# Redesigning a nanobody against a nucleotidyltransferase

The target was a nucleotidyltransferase from Ignavibacteriota, possibly one domain of a larger protein. The site combined helices, a short strand and neighbouring loops.

Target sequence: MAEIPDNVKNIIEKLISKLEINQIRIDKAILFGSYAEGKYDEWSDIDLALVSKDFSGSRFYDNLKVLDAALDIDSGISPMTYLPDDFTPDNLFVRDILRKGIQIR

Starting nanobody (VHH): QVQLVESGGGLVQAGGSLRLSCTASGRTSSIDEMAWFRQAPGKEREFLATVNFIYDKTYYMDSVKGRFTISRDKGKNTVYLQMDSLKPEDTAVYYCTAAPPSYYDKDYWGQGTQVTVSS

In silico complex, binder last:
Amino acid sequence: MAEIPDNVKNIIEKLISKLEINQIRIDKAILFGSYAEGKYDEWSDIDLALVSKDFSGSRFYDNLKVLDAALDIDSGISPMTYLPDDFTPDNLFVRDILRKGIQIR
Amino acid sequence: QVQLVESGGGLVQAGGSLRLSCTASGRTSSIDEMAWFRQAPGKEREFLATVNFIYDKTYYMDSVKGRFTISRDKGKNTVYLQMDSLKPEDTAVYYCTAAPPSYYDKDYWGQGTQVTVSS
């Protein structure tokens, strides 16, 4: 089981707080990729799945809103945004996130 | 794979209009969303507008809202960008992109079409 660096956890919690101040309530936040697998270095992206009923459903628009919120927090966040109905195990990519990811919220 | 081909770029005078087209070919049944970006020389690539095929909704950046209109032809896997009231600041390479239904595959990008707006 990979341990999450404290600074990465803090970055994610700050991002969630900022999104919620902007009225995007985060239902789930799951860290995946190199940080979840313990294969990270100081240059690794923070791959983060975010699930919210308050997202628009546009991947390009919702990812931009998350990146805008992260602007003064960390430029290394790589978001993947989902509506709850799209975040199900029937989707193979989501299934991998659920199996290998580290749930922050 | 999906291939995207942009067309309709060119030279136009300030205040003029252009209509860009982007046609998707290949395994297109899985495209959920298509969007337009642009990149001016020496600048970062800029998101402009998107149409989500699942919810049939469009979204625009404020910089182009009211001047640019994205639309789709559902029968042809084609999206358009109608650009009105063009300014010299709109000079850029315009790129079409498409998102598959999951993040399993990377987004697809076209080669771009040049738009030049003369003063």
């Amino acid at each position: 089981m990979a341990e999450i660096p404290d600074n990465v956890k803090n970055i994610i919690e700050k991002l969630i707080s900022k999104l919620e101040i902007n009225q995007i309530r985060i239902d789930k936040a799951i860290l995946f990729g190199s940080y979840a697998e313990g294969k990270y270095d100081e240059w690794s992206d923070i791959d983060l799945a975010l699930v919210s009923k308050d997202f628009s459903g546009s991947r390009f628009y919702d990812n931009l809103k998350v990146l805008d919120a992260a602007l003064d927090i960390d430029s290394g966040i790589s978001p993947m945004t989902y509506l709850p109905d799209d975040f199900t195990p029937d989707n193979l990519f989501v299934r991998d996130i659920l199996r290998k990811g580290i749930q922050i919220r | 794979q999906v291939q995207l081909v942009e067309s309709g770029g060119g030279l136009v005078q300030a205040g003029g209009s252009l209509r860009l087209s982007c046609t998707a070919s290949g395994r297109t049944s899985s495209i959920d969303e298509m969007a337009w970006f642009r990149q001016a020389p020496g600048k970062e690539r800029e998101f402009l507008a998107t149409v989500n095929f699942i919810y049939d909704k469009t979204y625009y950046m404020d910089s182009v809202k009211g001047r640019f209109t994205i639309s789709r032809d559902k029968g042809k896997n084609t999206v358009y960008l109608q650009m009105d009231s063009l300014k010299p600041e709109d000079t850029a390479v315009y790129y079409c992109t498409a998102a598959p239904p999951s993040y399993y595959d990377k987004d697809y990008w076209g080669q771009g079409t040049q738009v030049t707006v003369s003063s």

Every structure and binding effect below came from computation, not experiment. Numbering runs sequentially along each chain, not by an antibody scheme. Each mutant was built on, and compared with, the best design so far, called the reference.

## Y55R + D107T

Y55R + D107T won on predicted affinity and became the reference. The starting nanobody had no reliable pose. Now Arg55 in CDR2 lay against target Gly57 and Leu83 and formed a salt bridge with Asp86, while Thr107 in CDR3 met target Phe60. Charge pairing and the removal of a carboxylate near an aromatic ring could both have helped.

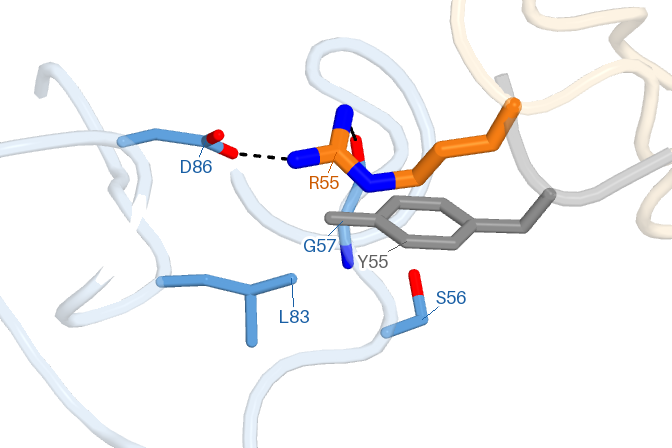
Y55R near target Gly57, Leu83 and Asp86, with the old side chain gray, the new one orange and target residues blue. Dashes in these pictures mark polar contacts in a single prediction; a bond that most other predictions lack is treated as absent in the text.

## E33Q + Y59W

This mutant appeared in the model to bind far less strongly, and had no dependable pose. Glu33 in CDR1 had hydrogen-bonded to target Ser58 and the Arg59 backbone; Tyr59 in CDR2, to the target's Ser56 backbone. Neutral glutamine may have been a poorer acceptor, or tryptophan too bulky.

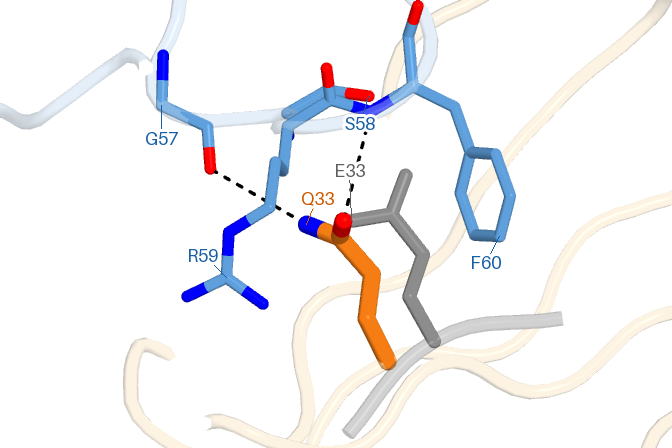
E33Q beside target Ser58, Arg59 and Phe60.

## R55Y + P100S

Carrying R55Y + P100S, the binder was predicted to bind worse, and its placement became uncertain. Tyrosine could not replace the salt bridge to target Asp86. Serine may also have loosened CDR3, where the Pro100 backbone had hydrogen-bonded to target Arg59.

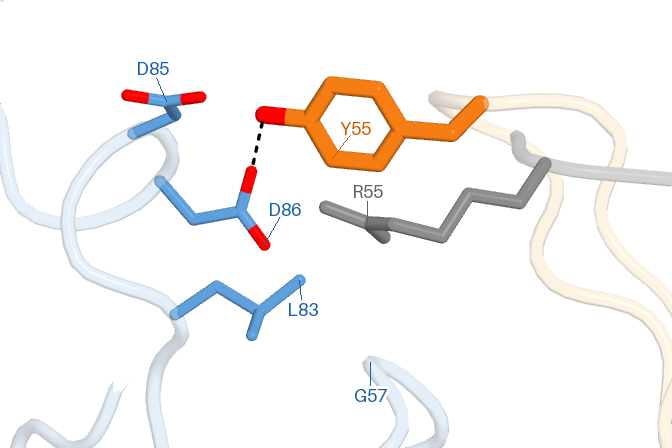
R55Y near target Leu83, Asp85 and Asp86.

## S102Q

Under S102Q, the computed interaction was disfavoured, and no trustworthy pose emerged. Ser102 in CDR3 had only grazed target Phe93, so its contacts did not explain the loss.

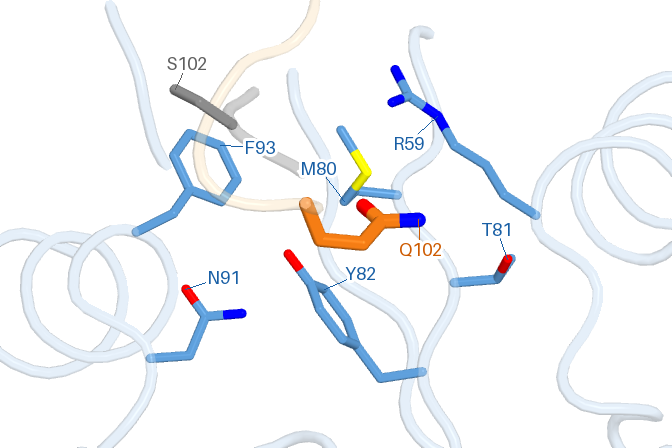
S102Q, overlaid on the earlier design's pose, near target Arg59, Asn91 and Phe93.

## Y59D + S102N + Y103N

Introducing these changes gave looser predicted binding and no settled pose. Binder Tyr59 had rested against target Tyr61, and Tyr103 in CDR3 against target Phe32, Met80 and Phe93. Small polar residues probably covered these hydrophobic surfaces poorly, although no change was isolated.

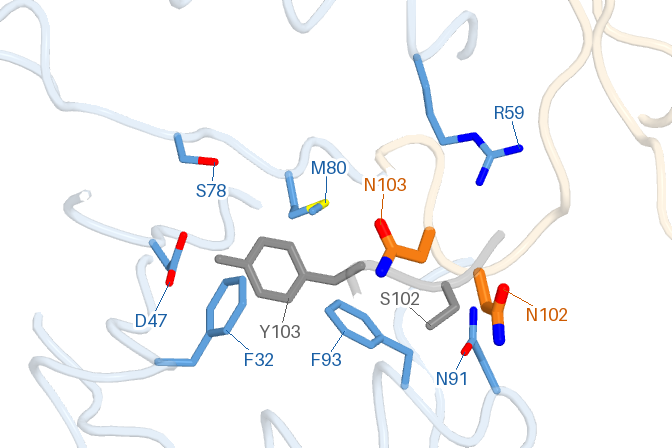
Y103N and S102N near target Phe32, Met80 and Phe93.

## A35V + T50H

A35V + T50H left the modelled binder holding the target far less tightly, without a credible pose. Ala35 in CDR1 and Thr50 in CDR2 had both touched target Phe60. Larger side chains plausibly crowded the space its ring occupied.

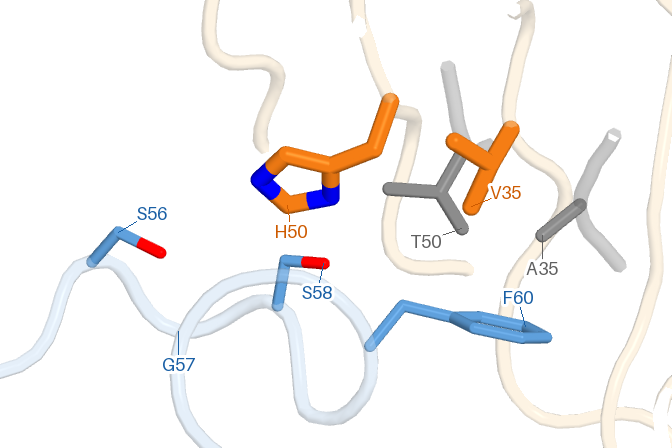
T50H and A35V near target Ser58 and Phe60.

## Y59L

Against the reference, Y59L won on predicted affinity and was kept. Leucine gave up tyrosine's contacts with target Ser56 and Ser58, including the hydrogen bond, but still packed against Tyr61. Binder Ala99 also lost touch with target Arg59. The gain despite these losses suggested that fit against Tyr61 mattered more than the hydrogen bond.

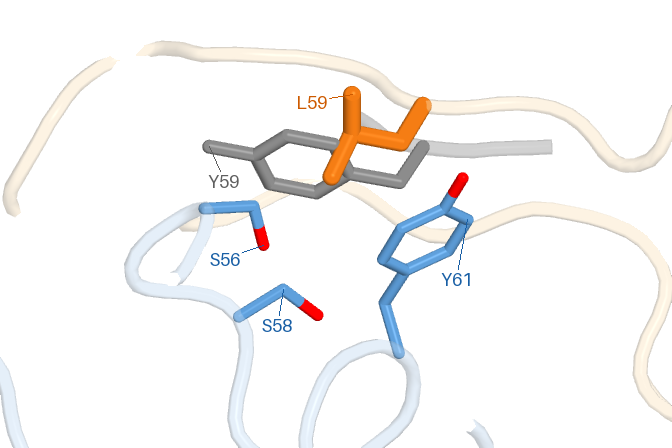
Y59L beside target Ser56, Ser58 and Tyr61.

## E33R + L59F + P101E

This mutant was computed to bind far less strongly and could not be placed reliably. Arginine removed the Glu33 acceptor and put positive charge near target Arg59, a plausible cause. However, phenylalanine also replaced the leucine against target Tyr61, and glutamate replaced a CDR3 proline that had brushed target Asn91.

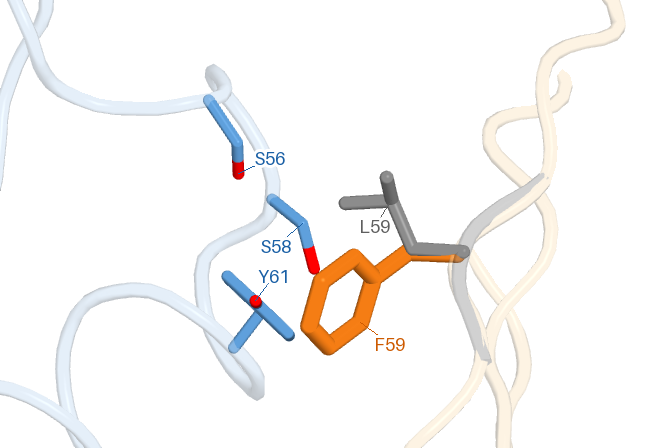
L59F, overlaid on the earlier design's pose, near target Ser56, Ser58 and Tyr61.

## N52D + T97K

With N52D + T97K, the binder was expected to bind like the reference, which stayed. In CDR2, Asn52's hydrogen bond to the target's Gly57 backbone gave way to faint aspartate contacts with Gly57 and Ser58. Lys97 in CDR3 met target Phe60 as threonine had, while framework Phe37 lost that contact. The changes were either mild or offsetting.

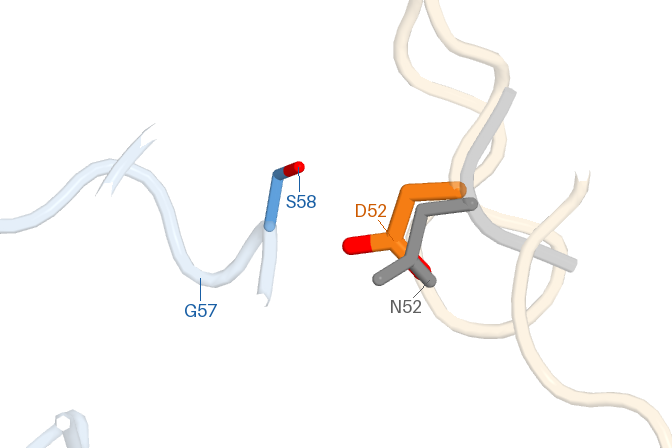
N52D beside target Gly57 and Ser58.

## L59V + Y104F

The predicted interaction was disfavoured under L59V + Y104F. Val59 still reached target Tyr61. Phe104 in CDR3 touched target Met80 and Phe93 but lacked the hydroxyl that had bonded to Asp96. Binder Tyr103 meanwhile left Phe93 and gained a hydrogen bond to target Thr81. The missing hydroxyl or the shorter valine could have been responsible.

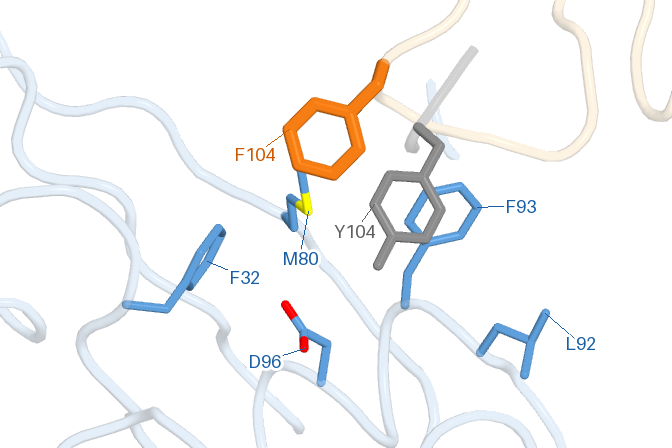
Y104F near target Met80, Phe93 and Asp96.

## Y103S + T107Y

Introducing Y103S + T107Y loosened modelled binding. Tyr103 had lain against target Arg59, Met80, Tyr82 and Phe93 and bonded to the Thr81 backbone; serine made no lasting contact. Tyr107 kept target Phe60 and added a hydrogen bond to Asn63, apparently too little compensation.

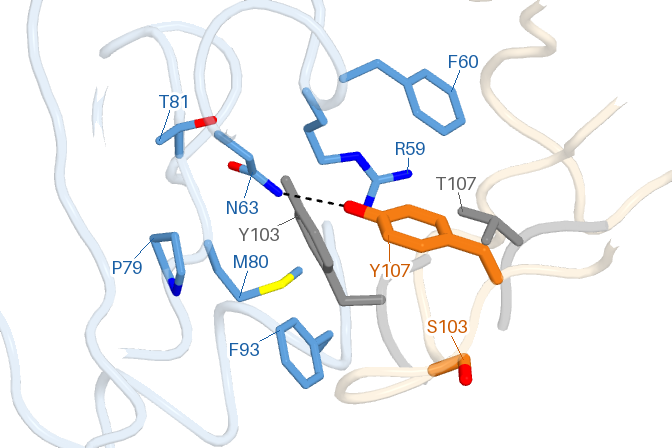
Y103S and T107Y near target Phe60, Asn63, Met80 and Phe93.

## P101R

P101R left predicted binding about as tight as before and was not kept. Proline had skimmed target Asn91, and arginine merely skimmed Arg59, with which binder Ala99 regained contact. Position 101 seemed peripheral in this setting.

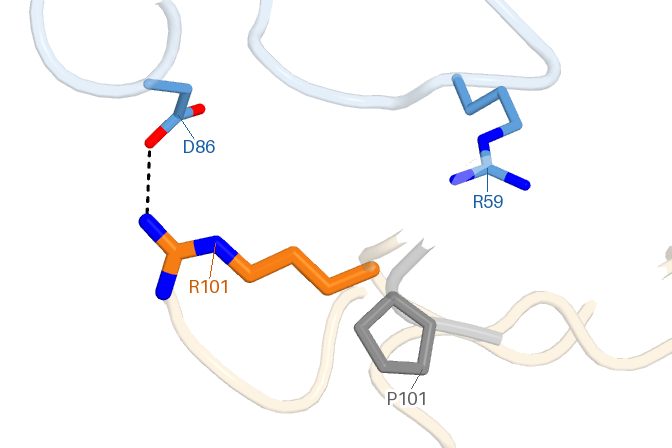
P101R near target Arg59 and Asp86.

## N52V

N52V won on computed affinity and became the reference. Valine traded the hydrogen bond to the target's Gly57 backbone for packing against Ser58, and binder Ala99 again met target Arg59. A compact nonpolar group probably suited this spot because it cost less to shield from water than an amide.

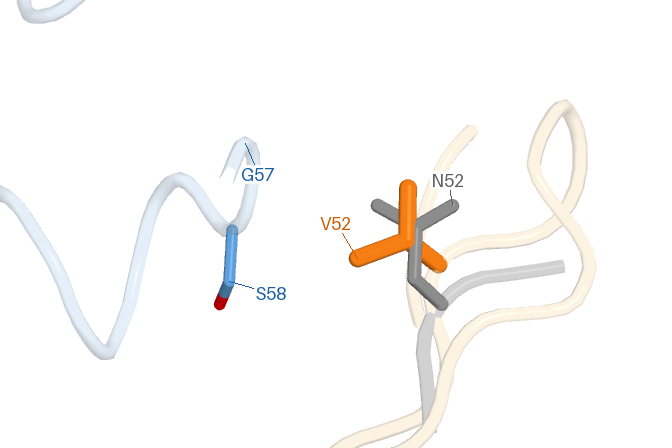
N52V beside target Gly57 and Ser58.

## D32F + S102Q

This mutant seemed in the model to bind about as strongly as the reference, which was retained. Asp32 in CDR1 had made no stable contact, and phenylalanine only brushed target Gly57 and Asp86. Gln102 hydrogen-bonded to target Asn91. The binder's Pro101 backbone and Tyr103 gained bonds to target Arg59 and Thr81, respectively, but Tyr104 lost its bond to Asp96, perhaps cancelling the benefit.

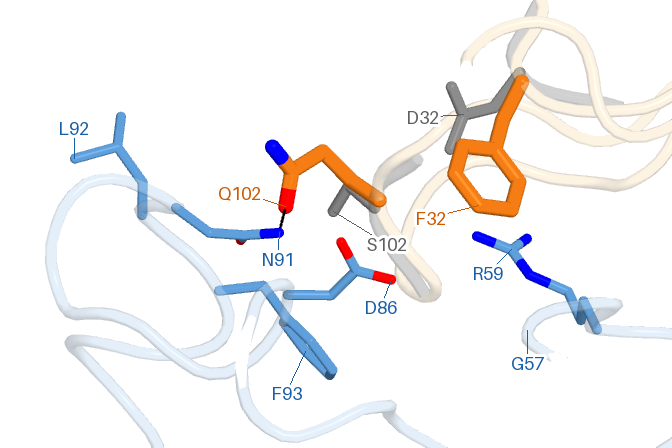
S102Q and D32F near target Gly57, Asp86 and Asn91.

## P101R + S102Q + D105N

Carrying these CDR3 changes, the binder was predicted to bind better, and all were kept. The Arg101 backbone hydrogen-bonded to target Asn91, while Gln102 lay against Asn91 and bonded to the Leu92 backbone. Asp105 had grazed target Arg59; asparagine grazed Met80 and Phe93 instead. Binder Tyr104 took over contacts with target Arg59 and Asn63 from Tyr103, which also left Met80.

In earlier references, P101R alone had tied and S102Q alone had lost. The gain therefore probably reflected a context-dependent rearrangement of the loop, though D105N was never tested alone.

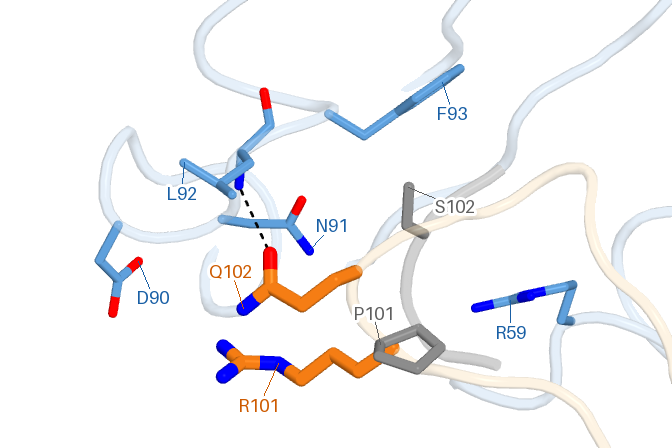
S102Q and P101R near target Arg59, Asn91 and Leu92.

## T97R + P100I

Under T97R + P100I, the computed interaction was favoured, and both changes were kept. Arg97 packed against target Phe60, which threonine had by then scarcely reached; arginine's long chain and flat cationic tip suit aromatic rings. Ile100 preserved proline's backbone hydrogen bond to target Arg59. That arginine also gained a salt bridge with binder Asp32 and a bond to the Tyr103 backbone. Neither change could be credited alone.

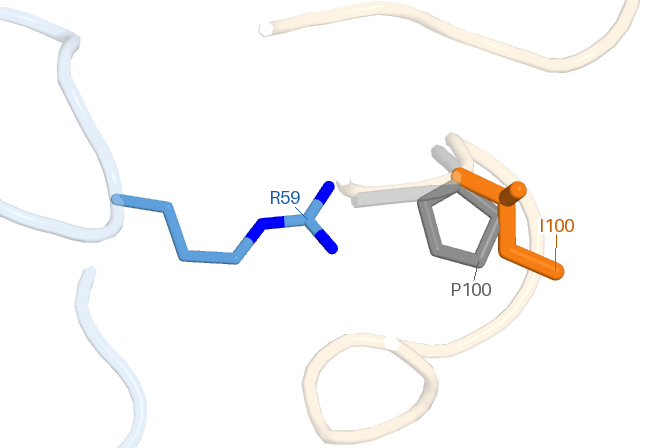
P100I beside target Arg59.

## What the target wanted

The last mutant was the best overall, with a confidently modelled interface and far better predicted binding than the start.

Final sequence: QVQLVESGGGLVQAGGSLRLSCTASGRTSSIDEMAWFRQAPGKEREFLATVVFIRDKTLYMDSVKGRFTISRDKGKNTVYLQMDSLKPEDTAVYYCRAAIRQYYNKTYWGQGTQVTVSS

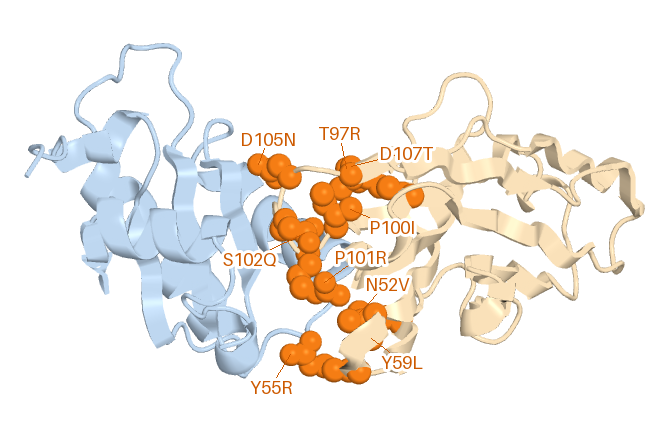
The final complex, with the target pale blue, the binder pale orange and side chains differing from the start as orange spheres.

The predictions favoured enclosing target Phe60 with small Ala35, aromatic framework residues Phe37 and Phe47, and CDR3's Arg97, Ala99 and Thr107. Target Tyr61 suited hydrophobic partners: binder Leu59, Phe47 and Met61. Target Ser58 suited compact, nonpolar Val52. Of these, only Leu59 and Val52 were supported by single changes.

Charge and hydrogen bonding completed the modelled interface. Binder Arg55 paired with target Asp86, while acidic Asp32 and Glu33, together with the CDR3 backbone, held target Ser58 and Arg59. Binder Tyr103 and Tyr104 covered target Phe93, with Tyr104 also reaching Met80 and Tyr82 and hydrogen-bonding to Asn63 and Thr81.

With the caution that these changes were tested in combination, the predictions argued against enlarging binder positions 35 and 50, removing the charges at 33 or 55, shrinking Tyr103, or stripping the hydroxyl from Tyr104.